The target is a glutathione S-transferase from Hyphomicrobiales.

Target sequence: MTQDFRPVVYLKNGCPFCFKLRVALLEMGSIDEVEIRTFSSGTPEEAAIRERLSGRVEKVSFPVVEISPDEFRTESDELIAHFAGQKQIDPSTLPTLQAYIDGPFAKLQQLFRENRDLKKEVSA

Starting binder sequence: DEEEEDDEFGEDGDYPEELVAYVIIAFVALVLKNLSPDRRRRLLRAAKEQSSPYAQPFIEALEEEL

Predicted complex (target, then binder):
Amino acid sequence: MTQDFRPVVYLKNGCPFCFKLRVALLEMGSIDEVEIRTFSSGTPEEAAIRERLSGRVEKVSFPVVEISPDEFRTESDELIAHFAGQKQIDPSTLPTLQAYIDGPFAKLQQLFRENRDLKKEVSA
Amino acid sequence: DEEEEDDEFGEDGDYPEELVAYVIIAFVALVLKNLSPDRRRRLLRAAKEQSSPYAQPFIEALEEEL
């Protein structure tokens, strides 16, 4: 009788935050309940989605999810919480997601922070 | 501008492809054997799609070990 809108998940290739969301959706069993659309940086596809998002989100960033027709949400941790809430899952209990977050994702963040701090010390 | 360094690691940041590929390879290597066969397949597909060509030979080697 009713038809639920299938959320569209836009993932930029090479983005560790986009991979974080995809891992979360996979582990929660949500991956087949959404439509995954990937795109690469510097393509007409990226330009088209950025233009469509302009004025519909406060800041254009990825991942982004069209949660209902023409309504978009960003911020990977908020998106994970949104989908987890639909299944009454606490994301902190997802071992695969937490392994990504606490391991290589955290290492990447640490390397970026350390590089910036070293540049400031040299410039000072 | 040097004052925009905080945005380098963010959801609209640009990332070196080799560094991201290394991160994805390390993650896959850590978790793959703990997953069901279906989840392994899906994770490997996701990694191939989102890590650029740099990760693909390593991911294919992992698939051969399974």
């Amino acid at each position: 009788m009713t038809q639920d809108f299938r959320p569209v998940v836009y993932l930029k290739n090479g983005c560790p935050f986009c991979f974080k969301l995809r891992v979360a959706l996979l582990e929660m069993g949500s991956i087949d309940e959404v439509e995954i659309r990937t795109f690469s940086s510097g393509t007409p596809e990226e330009a088209a989605i950025r233009e469509r998002l302009s004025g519909r989100v406060e800041k254009v960033s990825f991942p982004v999810v069209e949660i209902s027709p023409d309504e978009f949400r960003t911020e990977s941790d908020e998106l994970i919480a949104h989908f987890a809430g639909q299944k009454q899952i606490d994301p902190s209990t997802l071992p695969t997601l937490q392994a990504y977050i606490d391991g290589p994702f955290a290492k990447l963040q640490q390397l970026f922070r350390e590089n910036r701090d070293l540049k400031k010390e040299v410039s000072a | 501008d040097e004052e925009e360094e905080d945005d380098e690691f963010g959801e609209d940041g640009d990332y070196p492809e080799e560094l991201v590929a290394y991160v994805i390879i390390a993650f896959v290597a850590l978790v793959l054997k703990n997953l069901s066969p279906d989840r392994r397949r899906r994770l490997l597909r996701a990694a191939k799609e989102q890590s650029s060509p740099y990760a693909q030979p390593f991911i294919e080697a992992l698939e051969e070990e399974l």

All structures and binding effects described here are computed predictions, and none has been measured.

## Step 1: position 46

The binder's A46, in helix 2, rests against the target's R22. What does a swap of A to I at position 46 do?

The predicted effect is strongly negative, and no reliable bound arrangement emerges. Isoleucine is bulky and branched, so it probably needs more room than this spot offers.

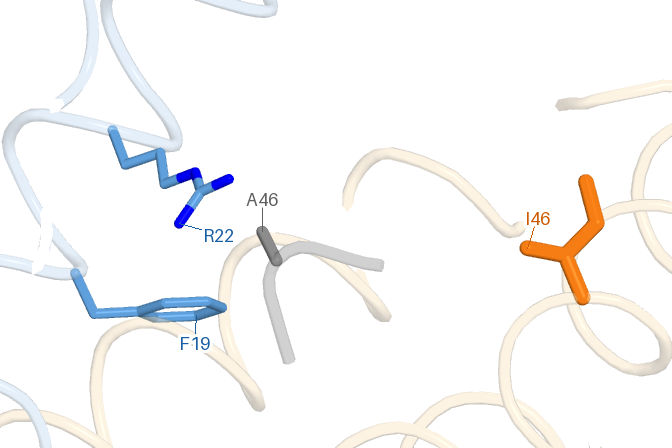
A to I at position 46 is overlaid on the parent's pose near F19 and R22, with the old side chain gray, the new one orange and target residues blue. In every panel, a dashed line is a polar contact in that particular model; some don't hold up in repeat predictions, and the text doesn't count them.

## Step 2: position 15

Y15, in the binder's opening loop, lies against the target's P16, F17 and F112. What follows from Y to A at position 15?

This has a strongly negative predicted effect, leaving the binder's placement uncertain. A methyl group cannot cover proline and phenylalanine rings as tyrosine does, so the loop likely loses an anchor.

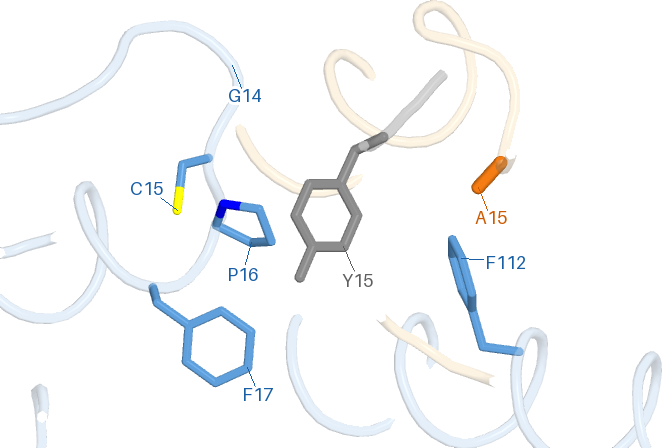
Y to A at position 15 is overlaid on the parent's pose near target P16, F17 and F112.

## Step 3: positions 6 and 49

The binder's loop residue D6 has no lasting contact, while E49 in helix 2 forms a salt bridge with the target's R22. How do D to Q at position 6 and E to W at position 49 fare?

Together their predicted effect is strongly negative, with no dependable complex. Trading a charge pair for a large neutral ring is a plausible cause, though neither swap is tested alone.

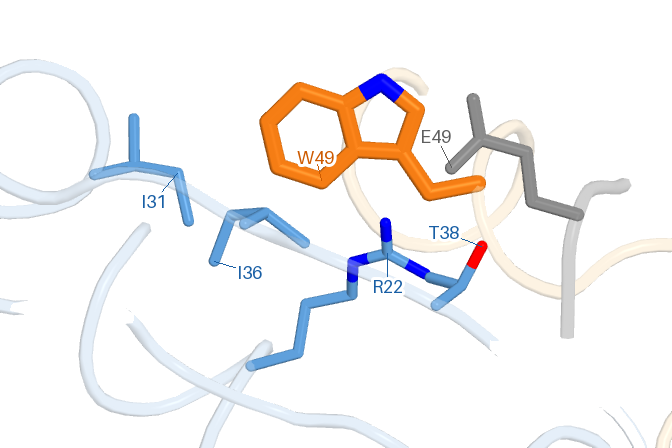
E to W at position 49 is shown with target R22, I31, I36 and T38.

## Step 4: positions 9 and 23

The binder's loop residue F9 touches the target's P16, F17, F105, L108, Q109 and F112. Its own V23, in helix 1, meets target P104 and L108. What about F to V at position 9 with V to A at position 23?

The predicted effect is positive, and both swaps enter the parent sequence, the best design so far. V9 touches target F112 and R116, A23 keeps L108, and the binder's V20 gains target P16. Smaller side chains may let the loop and helix settle more comfortably, but the credit cannot be divided here.

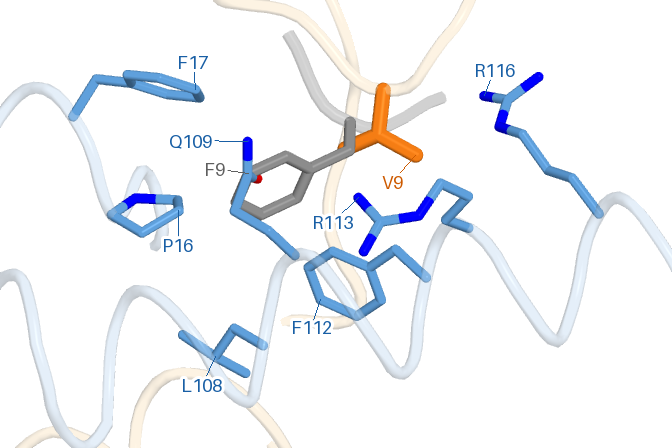
F to V at position 9 is shown with target residues including F17, F112 and R116.

## Step 5: positions 7 and 19

The binder's loop residue D7 only grazes the target's R116, and L19 in helix 1 sits against target L108. What comes of D to E at position 7 and L to Q at position 19?

The pair's predicted effect is strongly negative, and the binder finds no convincing position. Replacing a leucine pairing with a polar amide seems costlier than lengthening an acid, although the swaps are not separated.

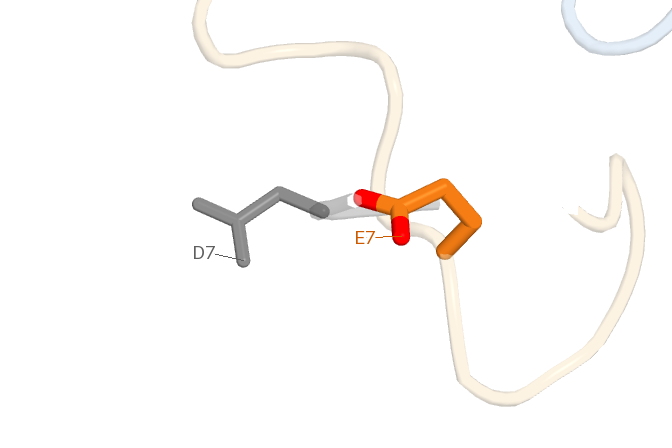
D to E at position 7 is overlaid on the parent's pose, with no target residue near enough to draw.

## Step 6: position 55

The binder's A55, in helix 3, makes no consistent contact with the target. What happens with A to G at position 55?

The predicted effect is positive, so G55 joins the parent sequence. It still has no steady partner, but the binder's Y15, E17 and A47 now reach target C15, G14 and F19, respectively. Glycine's flexibility might let the fold adjust; local contacts do not explain the result.

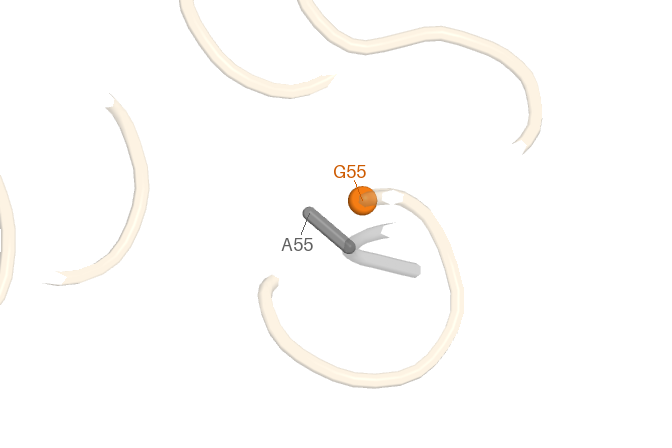
A to G at position 55 is shown, with no target residue in drawing range.

## Step 7: positions 9 and 11

In the binder's loop, V9 touches the target's F112. E11 lies against target F17, E75 and S76 and hydrogen bonds with F62 and S76, though E75 shares its charge. What results from V to F at position 9 and E to P at position 11?

Here the predicted effect is negative, and the parent sequence stays. F9 regains its broad hydrophobic contact, but P11 only brushes the target, and the binder's D12 trades a salt bridge with target K59 for one with R50. Either the ring or the rigid proline could be unsettling the loop.

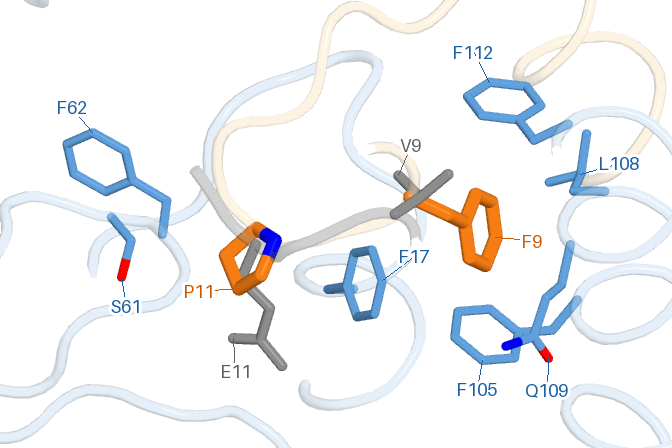
V to F at position 9 and E to P at position 11 are shown with target residues including F17, F62 and F112.

## Step 8: position 50

Q50, in the binder's helix 2, nestles against the target's L11 and F19 and hydrogen bonds with K12, G14 and R22. What does Q to E at position 50 do?

Its predicted effect is strongly negative. E50 keeps target F19 and bonds to the backbone of G14 and C15, but loses L11, K12 and R22. Glutamine both donates and accepts hydrogen bonds, whereas glutamate's side chain only accepts, and its charge may be costly in this partly hydrophobic site.

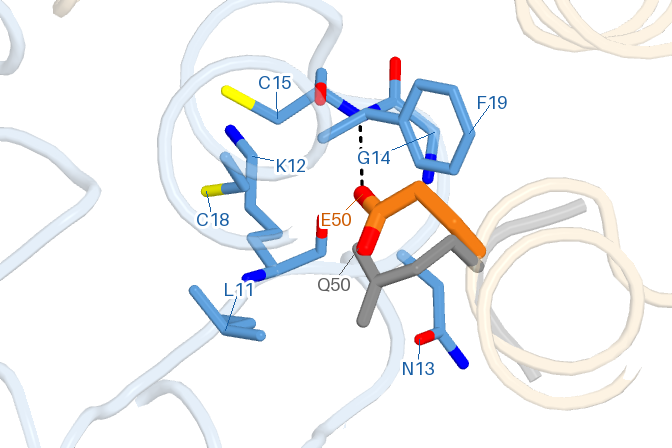
Q to E at position 50 is shown with target residues including L11, K12, G14 and F19.

## Step 9: positions 11 and 27

The binder's E11 still bonds to the target's F62 and S76, close to the acidic E75. F27, in binder helix 1, fills a patch of target F19, V23, T96, A99, Y100 and P104. How do E to R at position 11 and F to H at position 27 turn out?

A positive predicted effect brings both into the parent sequence. H27 retains most of the patch and hydrogen bonds to the backbone of target T96. R11 gives up the old contacts and sits near the like-charged target K59, while the binder's D12 switches its salt bridge from K59 to K12. The new bond or relief from E75 may help, but neither swap is isolated.

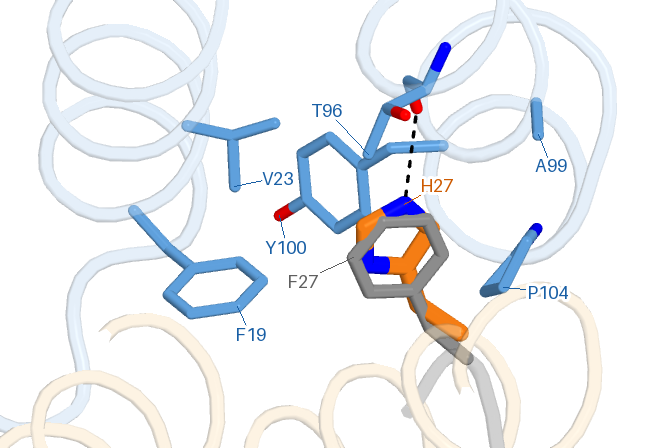
F to H at position 27 is shown with target F19, V23, T96, A99, Y100 and P104.

## Step 10: positions 46 and 50

The binder's A46 touches the target's R22, and Q50 contacts target L11, G14, F19 and R22. What happens when A to I at position 46 accompanies Q to E at position 50?

The predicted effect is strongly negative, with no trustworthy bound structure. Each swap was unfavorable alone, and the suspected crowding and misplaced charge probably persist together.

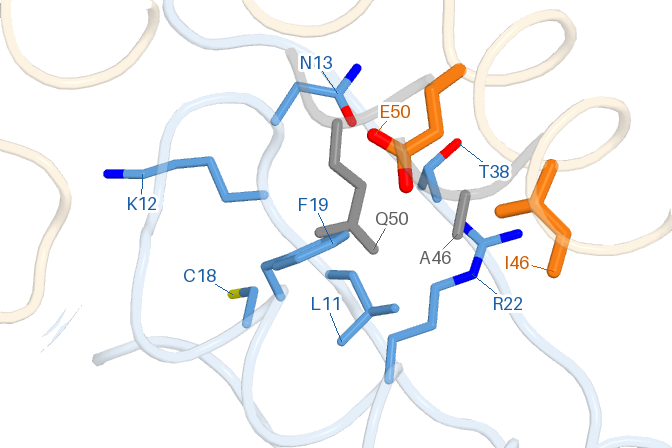
A to I at position 46 and Q to E at position 50 are overlaid on the parent's pose near target L11, F19 and R22.

## Step 11: positions 15 and 24

The binder's Y15 now covers the target's P16, F17, L108 and F112, and I24 in helix 1 meets target F19. What about Y to A at position 15 with I to V at position 24?

Their predicted effect is strongly negative, and the placement becomes unreliable. Losing the tyrosine was enough in step 2, so this says little about valine.

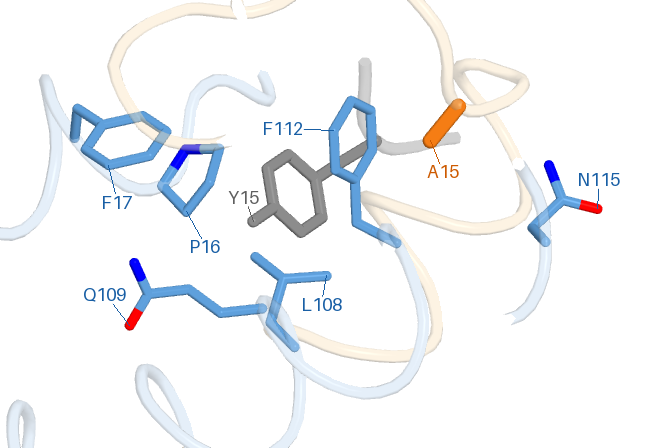
Y to A at position 15 is shown with target residues including P16, F17, L108 and F112.

## Step 12: positions 12 and 27

The binder's loop residue D12 touches the target's C15, pairs with K12 and bonds to the backbone of F62. H27 occupies its patch, bonded to target T96. What follows from D to G at position 12 and H to F at position 27?

The predicted effect is roughly neutral, and neither swap is kept. G12 makes only glancing contact, while F27 replaces the hydrogen bond with packing against target T96 and P104. Either ring seems acceptable, though opposing effects of the two swaps could be cancelling.

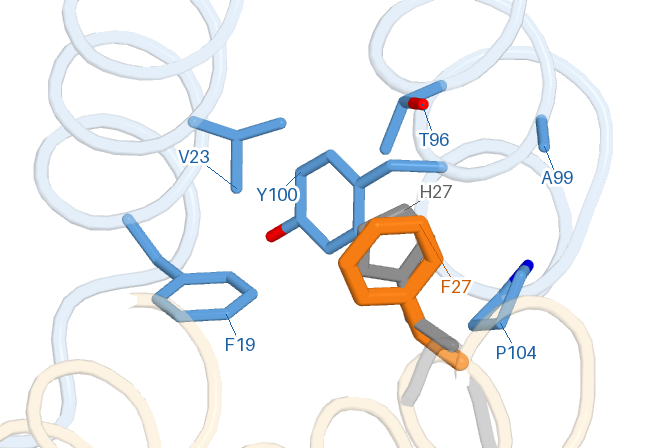
H to F at position 27 is shown with target residues including F19, T96, Y100 and P104.

## Step 13: positions 24 and 27

The binder's I24 and H27 both touch the target's F19, and H27 also reaches target V23, T96, A99 and Y100. How do I to V at position 24 and H to T at position 27 fare?

The combination has a strongly negative predicted effect and yields no credible complex. Both side chains shrink, probably leaving the patch underfilled, but their shares are unknown.

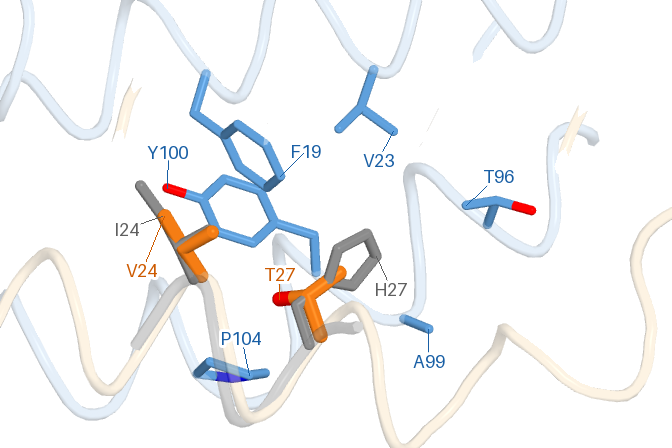
I to V at position 24 and H to T at position 27 are shown with target residues including F19, V23 and Y100.

## Step 14: positions 17 and 24

In binder helix 1, E17 touches the target's G14 and I24 touches its F19. What comes of E to G at position 17 and I to N at position 24?

The predicted effect is strongly negative, with no well-defined way to bind. Glycine may loosen the helix, and polar asparagine is a poor partner for phenylalanine; either could be responsible.

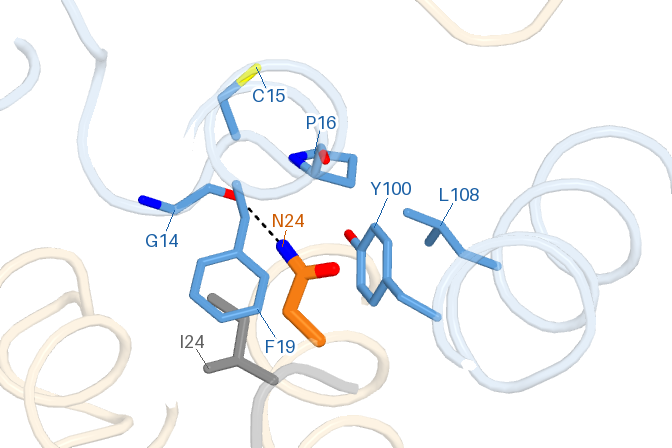
I to N at position 24 is shown with target residues including G14, F19 and Y100.

## Step 15: position 9

The binder's V9 now touches the target's Q109. What does V to F at position 9 do by itself?

The predicted effect is negative, so valine stays. F9 adds target F17, L108 and F112, but the binder's D12 loses packing with target K12 and C15 and its bond to F62. The ring seems to gain its contacts at the expense of the neighboring loop.

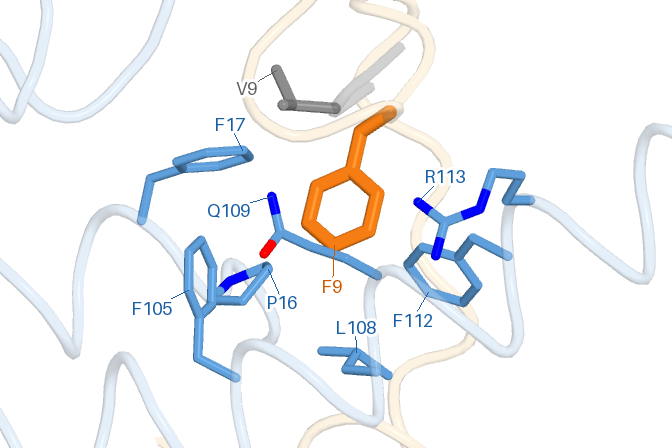
V to F at position 9 is shown with target residues including F17, L108, Q109 and F112.

## Step 16: positions 10 and 39

The binder's loop residue G10 skims the target's F17 and F112. R39, in helix 2, lies against target L26 and E27 and bonds to the E27 backbone. What results from G to K at position 10 and R to Y at position 39?

For this pair the predicted effect is negative, and the parent sequence stands. K10 makes little contact, Y39 keeps the packing without the hydrogen bond, and the binder's D12 loses its bond to target F62. A stiffer loop or the missing arginine could account for it.

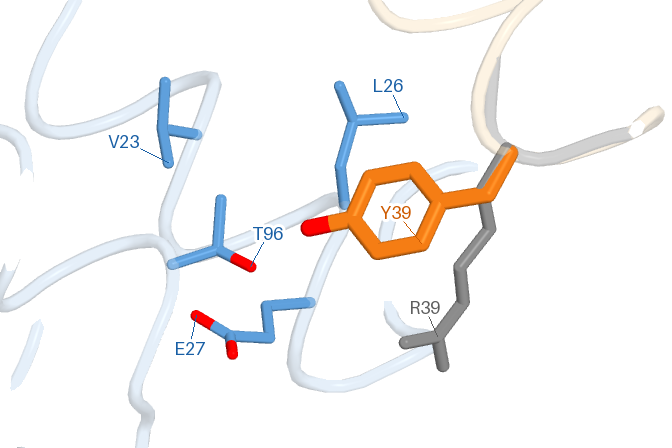
R to Y at position 39 is shown with target V23, L26, E27 and T96.

## The resulting design

The best design overall comes from step 9 and carries V9, R11, A23, H27 and G55. Relative to the start, the predicted effect is strongly positive, and the interface is modelled with confidence.

Final binder sequence: DEEEEDDEVGRDGDYPEELVAYAIIAHVALVLKNLSPDRRRRLLRAAKEQSSPYGQPFIEALEEEL

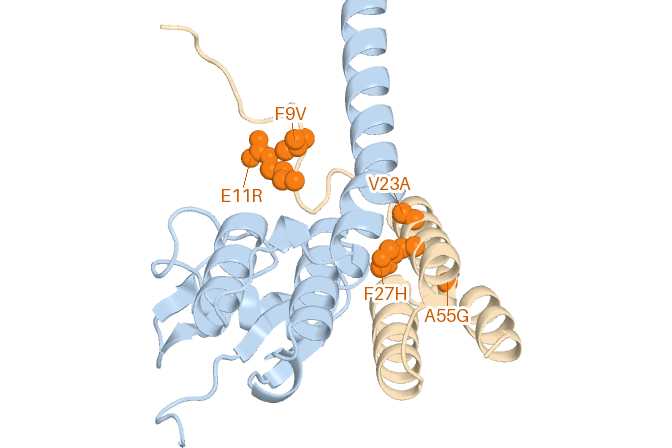
The final complex is shown with the target pale blue, the binder pale orange and the changed side chains as orange spheres.

## What this target wants

The predictions favor an aromatic residue at binder position 15 over the target's P16, F17 and F112, a small one at 46 beside target R22, and neutral glutamine at 50 near target L11, G14 and F19. Single swaps support each of these, along with valine over phenylalanine at 9 and glycine over alanine at 55.

Paired swaps give less certain support to a histidine or phenylalanine ring at binder position 27 and to hydrophobic residues at 19 and 24, facing target L108 and F19. They also suggest keeping an acid at 49 for target R22 and arginine at 39 for target E27.

The changes the predictions disfavor are stripping the ring from binder position 15, adding bulk at 9 or 46, putting an acid at 50, and probably shrinking the side chains or making them polar where helix 1 meets target F19 and L108. More contact at one residue does not necessarily improve predicted binding.